# Designing a minibinder for a Desulfohalobiaceae PAS fold-4 domain-containing protein

Target sequence: MDTAIDFETIVQKVAQVAIVLDAELTIVWANAKAAEVAGCDPVGQKCYAVYQDRQTPCEGCHTLETFATGKSIPNTSTVTEADGSQRFFDGFTTVVGRDADGTIRYVAEVAGEVPHL

Starting binder: DDDDDDDDELEEFEELVELADQFLESTDDPEFSFEFQVLFQSLYIQHRRNLSKKIDPEALVKIKNSVDYNDPDSVKRAMRKIIDFFLEIVRESQ

This is the structural model for those sequences.
């Protein structure tokens, strides 16, 4: 009986984007909502390319801040669709994987779509 | 009067808060802390999406911005504040 790993089950059930990134900002895991928002399977791609249509990381990237500090960081973001319309997301980044020596290997971003203020 | 949509959301939120309280009372597990962050996040998002006409969205954002995501007690207190907004609206609409 497996009682130790509920992380993927919980994250798959939330109606929010959930992705896991390595230190180079490559998406190594994504839930169904994350694929829906991306319009493709985002695994193996850079988060800034898939969601922001960029070739380099966004300025002030909260995922990189979590990698640097180990702290969970609240984050707001805007995704611009191909037709120019904007979607607004509110969420956070947090450490979800470390090596035995404490090196941060994986950070998750969880973000839900919200109405514009 | 509310029919099914408001009652179902209130019941689901109360269940999430009770689960979050139970997790916070046993908080030595880092994976547990992530699950609380996600539970609060889900509650916050659902209020922003579904109750924005009844709750001032700037008040909700202020609560979220005061949260220390690294402190489960801060997250628990923020959950209670958001739920109190919802319960107060339900009481006053009777």

All structures and binding effects here are predicted by computation, not measured in a lab.

## Step 1: F34L and E35R

F34L with E35R gives a large predicted loss. The binder's Phe34 lies against target Phe7, Thr94, Val96, Ala108 and Val110, while Glu35 only grazes Phe7. The variant cannot be placed reliably. Leucine may be too small for this mostly nonpolar patch, though the charge reversal could also matter.

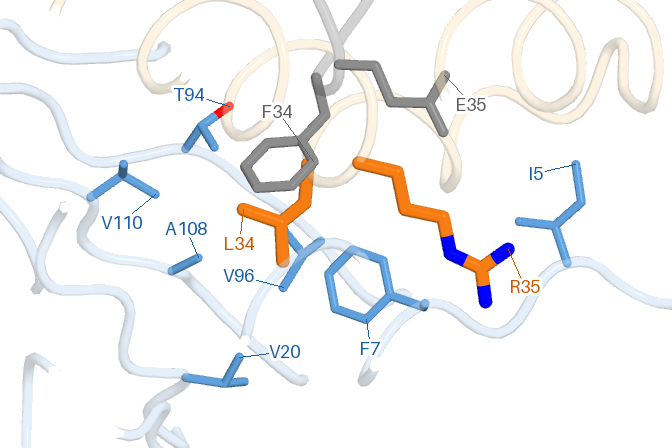
F34L and E35R near Phe7, Thr94, Val96 and Val110, with old side chains gray, new ones orange and target residues blue. These views use one predicted model apiece and draw its polar contacts as dashes; a bond that most other predictions lack is treated as absent in the text.

## Step 2: E35H and I45Y

With E35H and I45Y, the binder comes out far behind in the prediction. Its Ile45 normally meets target Gln16 and Gly112, where a tyrosine ring may not fit. No dependable pose emerges, and His35 cannot be ruled out as the cause.

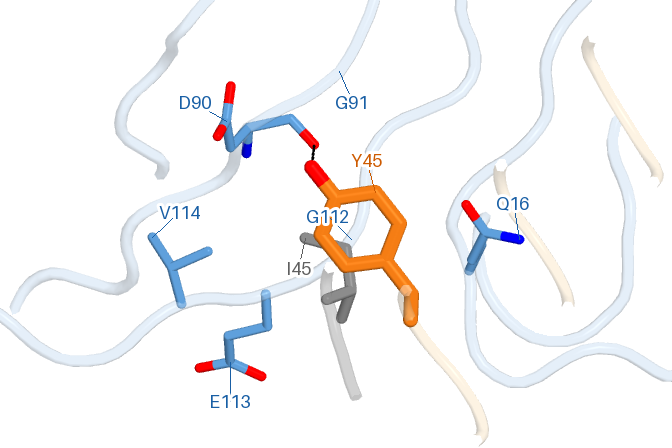
I45Y beside target Gln16, Gly112 and Val114.

## Step 3: V38A and Q41V

V38A plus Q41V brings a large predicted loss. Binder Val38 only brushes the target, but Gln41 touches Phe92 and hydrogen-bonds to Gln16 and the Asp90 backbone. Valine's short, nonpolar side chain cannot make those bonds, which may be why the binding mode becomes uncertain.

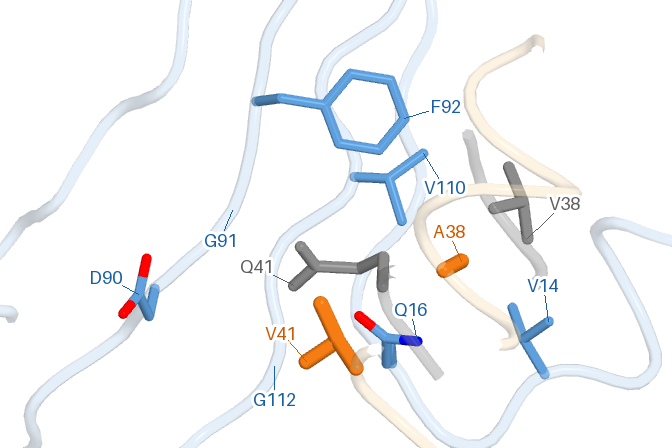
Q41V and V38A laid onto the earlier pose, near target Val14, Gln16, Asp90 and Phe92.

## Step 4: I45V and P57I

I45V and P57I produce a predicted gain and enter the working design. Binder Val45 keeps target Gln16 and Gly112 and adds Val114, while Ile57 touches Leu117 as proline did. Binder Val38 also settles against Val14, and Gln41 gains a hydrogen bond to Asp90. The smaller valine may let helix 2 sit closer, but neither mutation is tested alone.

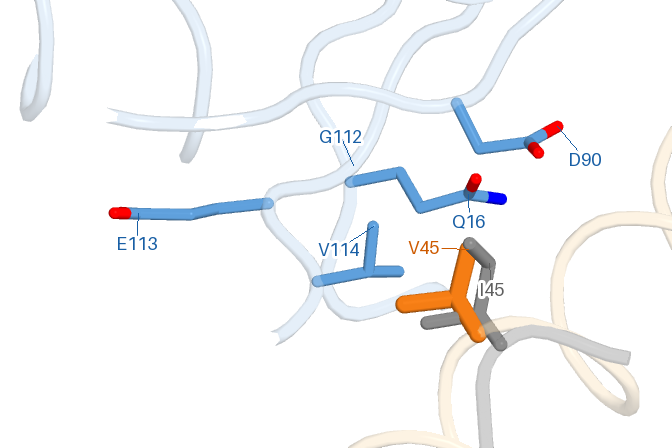
I45V with target Gln16, Gly112 and Val114.

## Step 5: V38I and Y69V

The prediction puts V38I with Y69V far behind. Binder residue 38 trades target Ile10 and Val14 for Phe7 and Val110, keeping Val11. Val69 touches Ser72 and Pro74 but misses Phe92, which the tyrosine reached. Binder Phe34 also loses Phe7 and Phe92, and Glu35 loses Ile10. Weaker aromatic packing around Phe92 is a plausible cause.

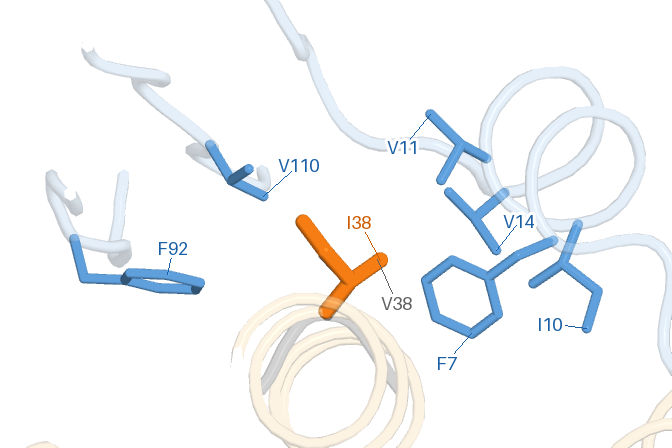
V38I among target Phe7, Ile10, Val11, Val14 and Val110.

## Step 6: S42Q and N70Q

S42Q and N70Q give a large predicted loss, with no trustworthy pose. Binder Ser42 touches target Val14 and hydrogen-bonds to Gln16. Asn70 rests against Lys71 and Ser72, bonding to the latter's backbone. Both replacements stay polar but are longer, so they may overshoot these partners.

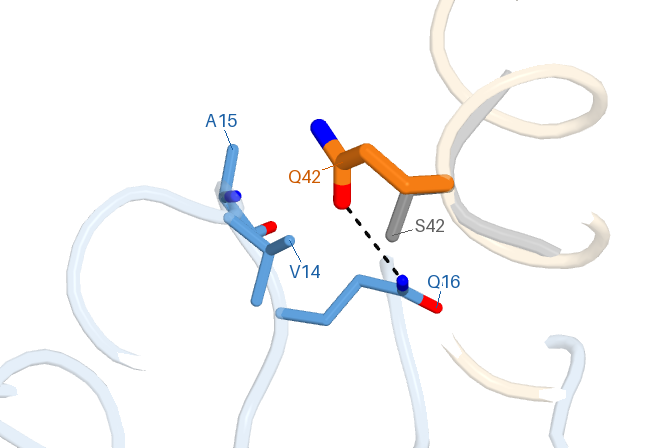
S42Q next to target Val14, Ala15 and Gln16.

## Step 7: Q41F and R48K

A large predicted loss follows Q41F and R48K. Binder Gln41 hydrogen-bonds to target Asp90, which phenylalanine's ring cannot do. Arg48 lies along Val114 and Leu117 and bonds to the Pro115 backbone. Lysine keeps the charge but lacks arginine's reach and flat tip. Either change could explain the unresolved pose.

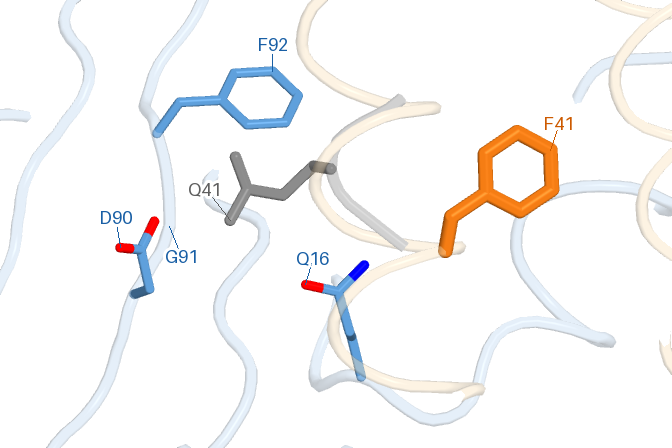
Q41F laid onto the earlier pose, near target Asp90, Gly91 and Phe92.

## Step 8: V38I and Q41E

V38I with Q41E comes out ahead in the prediction, and both join the working design. Binder Ile38 touches target Val14 and Val110, giving up Ile10 and Val11. Glu41 stays against Gly91 and Phe92 but replaces hydrogen bonds to Asp90 with a like-charge approach, which hardly explains a gain.

The benefit may lie elsewhere. On helix 1, binder Glu15 forms a salt bridge with Lys13 and Leu19 meets Ile10. Ser42 also bonds to the Ala15 backbone, although Val45 loses Gly112. Since Ile38 is tolerated here, Y69V becomes the likelier cause of the loss in step 5.

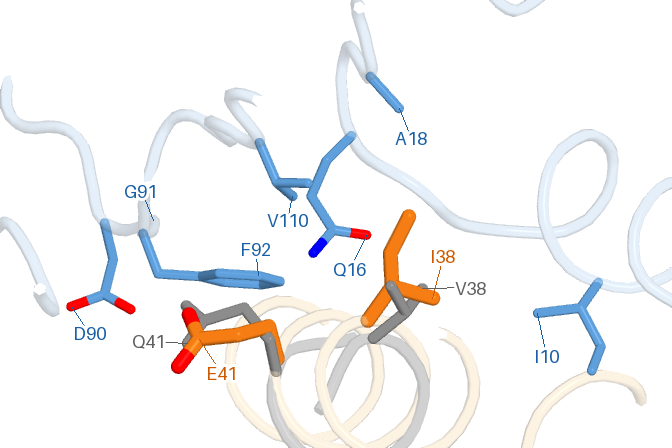
V38I and Q41E with target Ile10, Asp90, Phe92 and Val110.

## Step 9: E25K and S42G

E25K and S42G put the binder far behind in the prediction, without a clear placement. Its Glu25 has no lasting target contact, whereas Ser42 hydrogen-bonds to target Gln16 and the Ala15 backbone. Glycine removes the hydroxyl and can destabilize a helix, making it the stronger suspect.

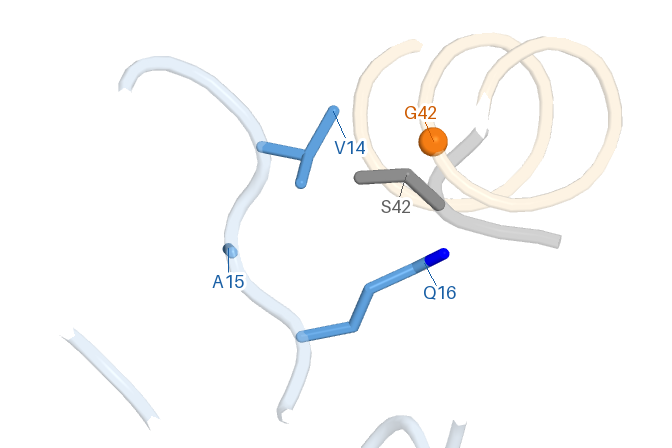
S42G beside target Val14, Ala15 and Gln16.

## Step 10: F23I and Y44F

For F23I with Y44F, the predicted loss is large. Binder Phe23 covers target Ile5 and Ile10, and Tyr44 leans on Asp90. Isoleucine may not span the nonpolar pair, and phenylalanine lacks a hydroxyl to offer the acid. With the pose in doubt, both explanations are tentative.

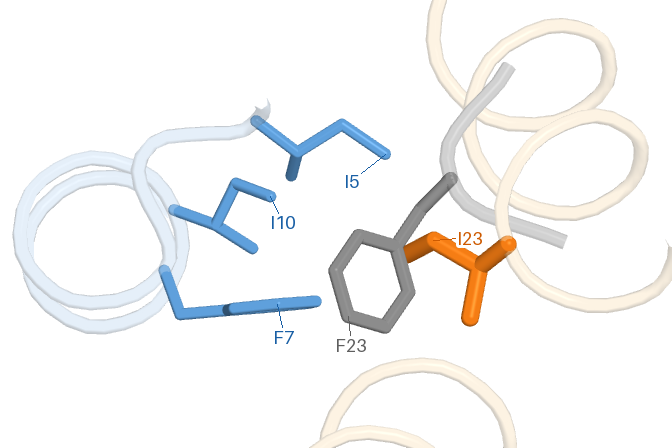
F23I near target Ile5, Phe7 and Ile10.

## Step 11: E15I and P30M

E15I plus P30M yields a large predicted loss. The binder's salt bridge from Glu15 to target Lys13 disappears, and Ile15 finds no replacement. Binder Ser42 and Gln46 also lose target Ala15. Residue 30 makes no stable contact either way, though removing proline could loosen its loop.

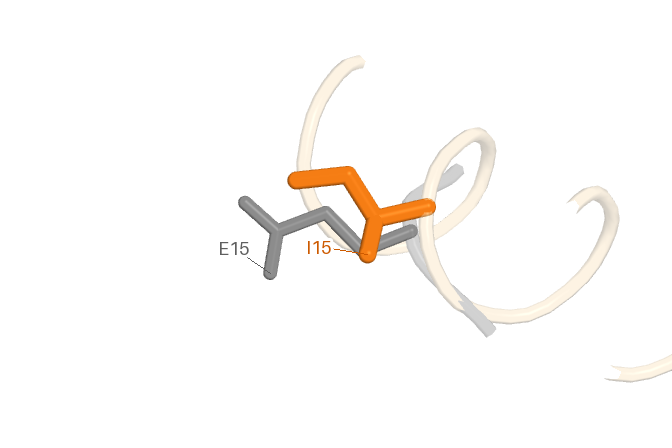
E15I, with the old binder laid onto the new pose and no target residue close enough to draw.

## Step 12: P30M and R48I

P30M and R48I come out behind in the prediction. Binder Met30 again has no steady partner. Ile48 touches target Pro115 and Leu117 but loses arginine's Val114 contact and its hydrogen bond to the Pro115 backbone. Nonpolar contact alone seems an incomplete substitute.

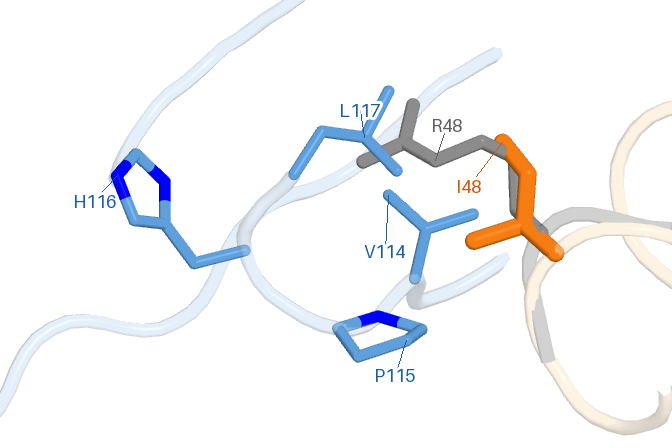
R48I alongside target Val114, Pro115 and Leu117.

## Step 13: E31K and R49H

Combining E31K with R49H causes a large predicted loss and leaves the pose uncertain. Binder Arg49 hydrogen-bonds to the backbone of target Glu113, which histidine may be too short to reach. Glu31 has no regular target contact, but its charge reversal could contribute.

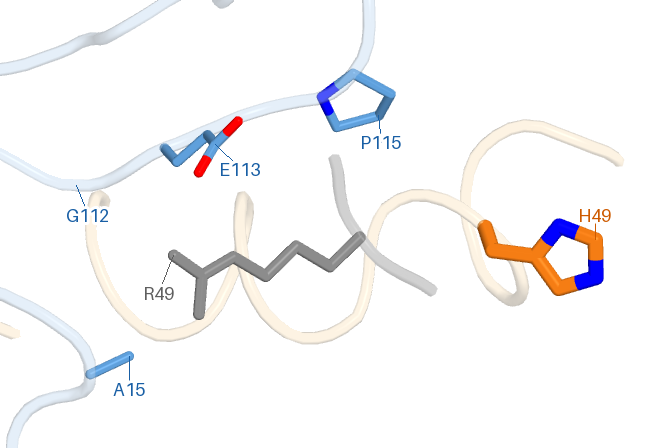
R49H laid onto the earlier pose, near target Ala15, Glu113 and Pro115.

## Step 14: F34I and V61F

F34I with V61F is a predicted loss. Binder Ile34 retains target Phe7 and Thr94 but drops Phe92, Val96, Ala108 and Val110. Phe61 touches Leu117, just as valine did. Binder Ile38 picks up Phe7 and Ile10, and Glu41 meets Asp90, but Gln37 loses Thr94, and Ser42 and Gln46 lose Ala15. Together with step 1, this suggests that position 34 needs the broad ring.

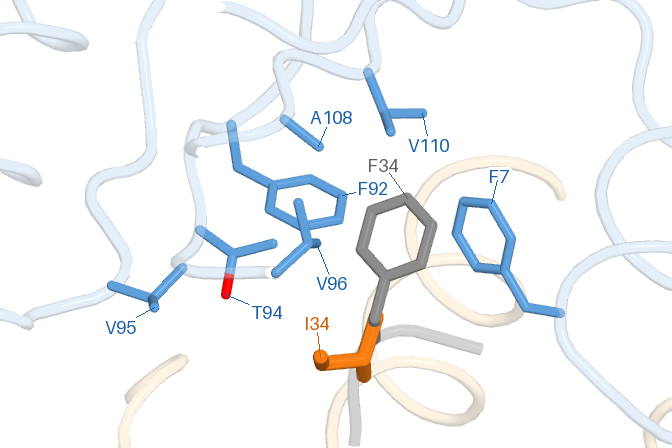
F34I against target Phe7, Phe92, Thr94, Val96, Ala108 and Val110.

## Step 15: V61M and N70Y

V61M and N70Y land far behind in the prediction, with no convincing pose. Binder Val61 normally touches target Leu117, and Asn70 bonds to the Ser72 backbone. As in step 6, a larger residue 70 may disrupt that fit, though Met61 could share the blame.

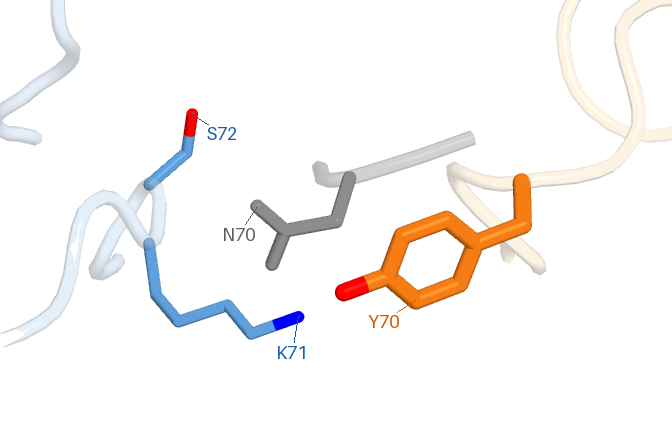
N70Y laid onto the earlier pose, beside target Lys71 and Ser72.

## Step 16: E15N and F23M

The result for E15N with F23M is a predicted loss. Neutral Asn15 gives up the binder's salt bridge to target Lys13, and Met23 only skims Ile5, losing Ile10. Binder Ser42 and Gln46 again part from Ala15. Both mutations appear to loosen helix 1's hold.

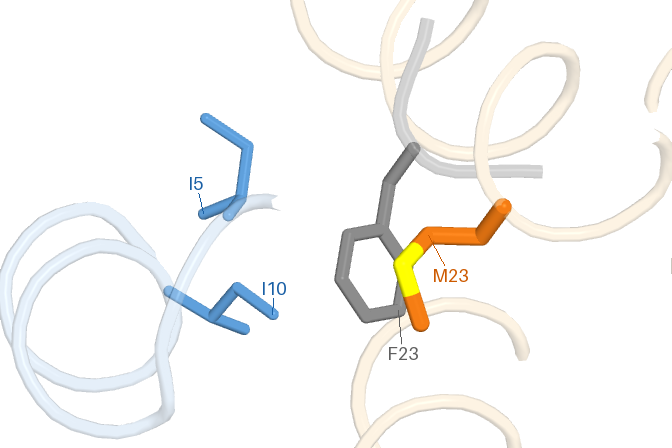
F23M with target Ile5 and Ile10.

## Step 17: E35D and E41M

E35D and E41M lead to a large predicted loss, and the complex cannot be modelled reliably. Binder Glu35 lies against target Phe7 and Ile10, which the shorter aspartate may miss. Met41 would remove the like-charge pairing with Asp90, but it also gives up the polar tip that glutamine and glutamate share.

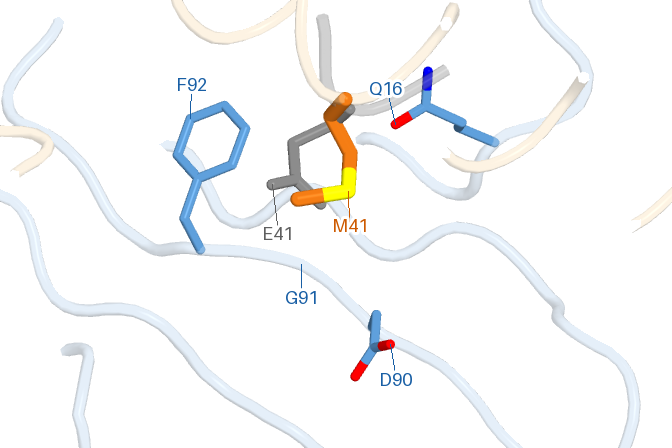
E41M near target Gln16, Asp90, Gly91 and Phe92.

## The best design

The working design from step 8 is the best overall, carrying V38I, Q41E, I45V and P57I. It comes out far ahead of the start in the prediction, with a confidently modelled interface.

Final sequence: DDDDDDDDELEEFEELVELADQFLESTDDPEFSFEFQILFESLYVQHRRNLSKKIDIEALVKIKNSVDYNDPDSVKRAMRKIIDFFLEIVRESQ

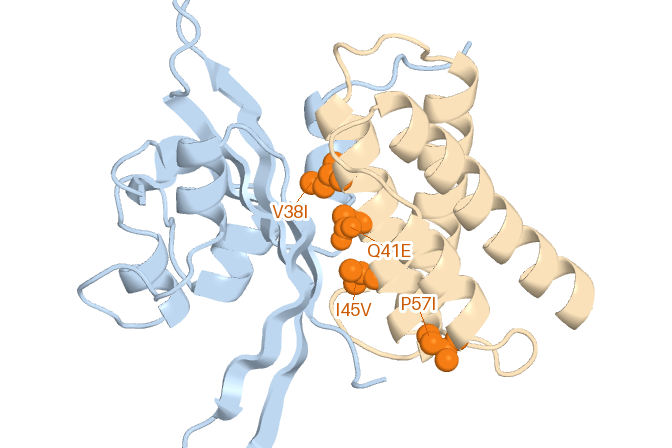
The final complex, with the target pale blue, the binder pale orange and side chains that differ from the start as orange spheres.

## What the target wants

Because the mutations come in pairs, preferences at single positions are inferences.

The predictions favor aromatic binder residues over the target's nonpolar patches: Phe34 across Phe7, Phe92, Val96 and Val110, Phe23 on Ile5 and Ile10, and Tyr69 on Pro74 and Phe92. Compact branched side chains suit binder positions 38 and 45, near target Val14 and Val114 respectively.

They also favor well-sized polar residues on the binder: Glu15 for target Lys13, a small Ser42 for Ala15 and Gln16, and Asn70 for the Ser72 backbone. Long arginines at 48 and 49 reach the backbone near the target's C-terminus. Glutamate or glutamine suits position 41, and Glu35 and Tyr44 are worth keeping.

The predictions argue against replacing those aromatics with aliphatic residues, enlarging positions 42, 45 or 70, shortening the arginines, neutralizing Glu15 or making position 41 nonpolar.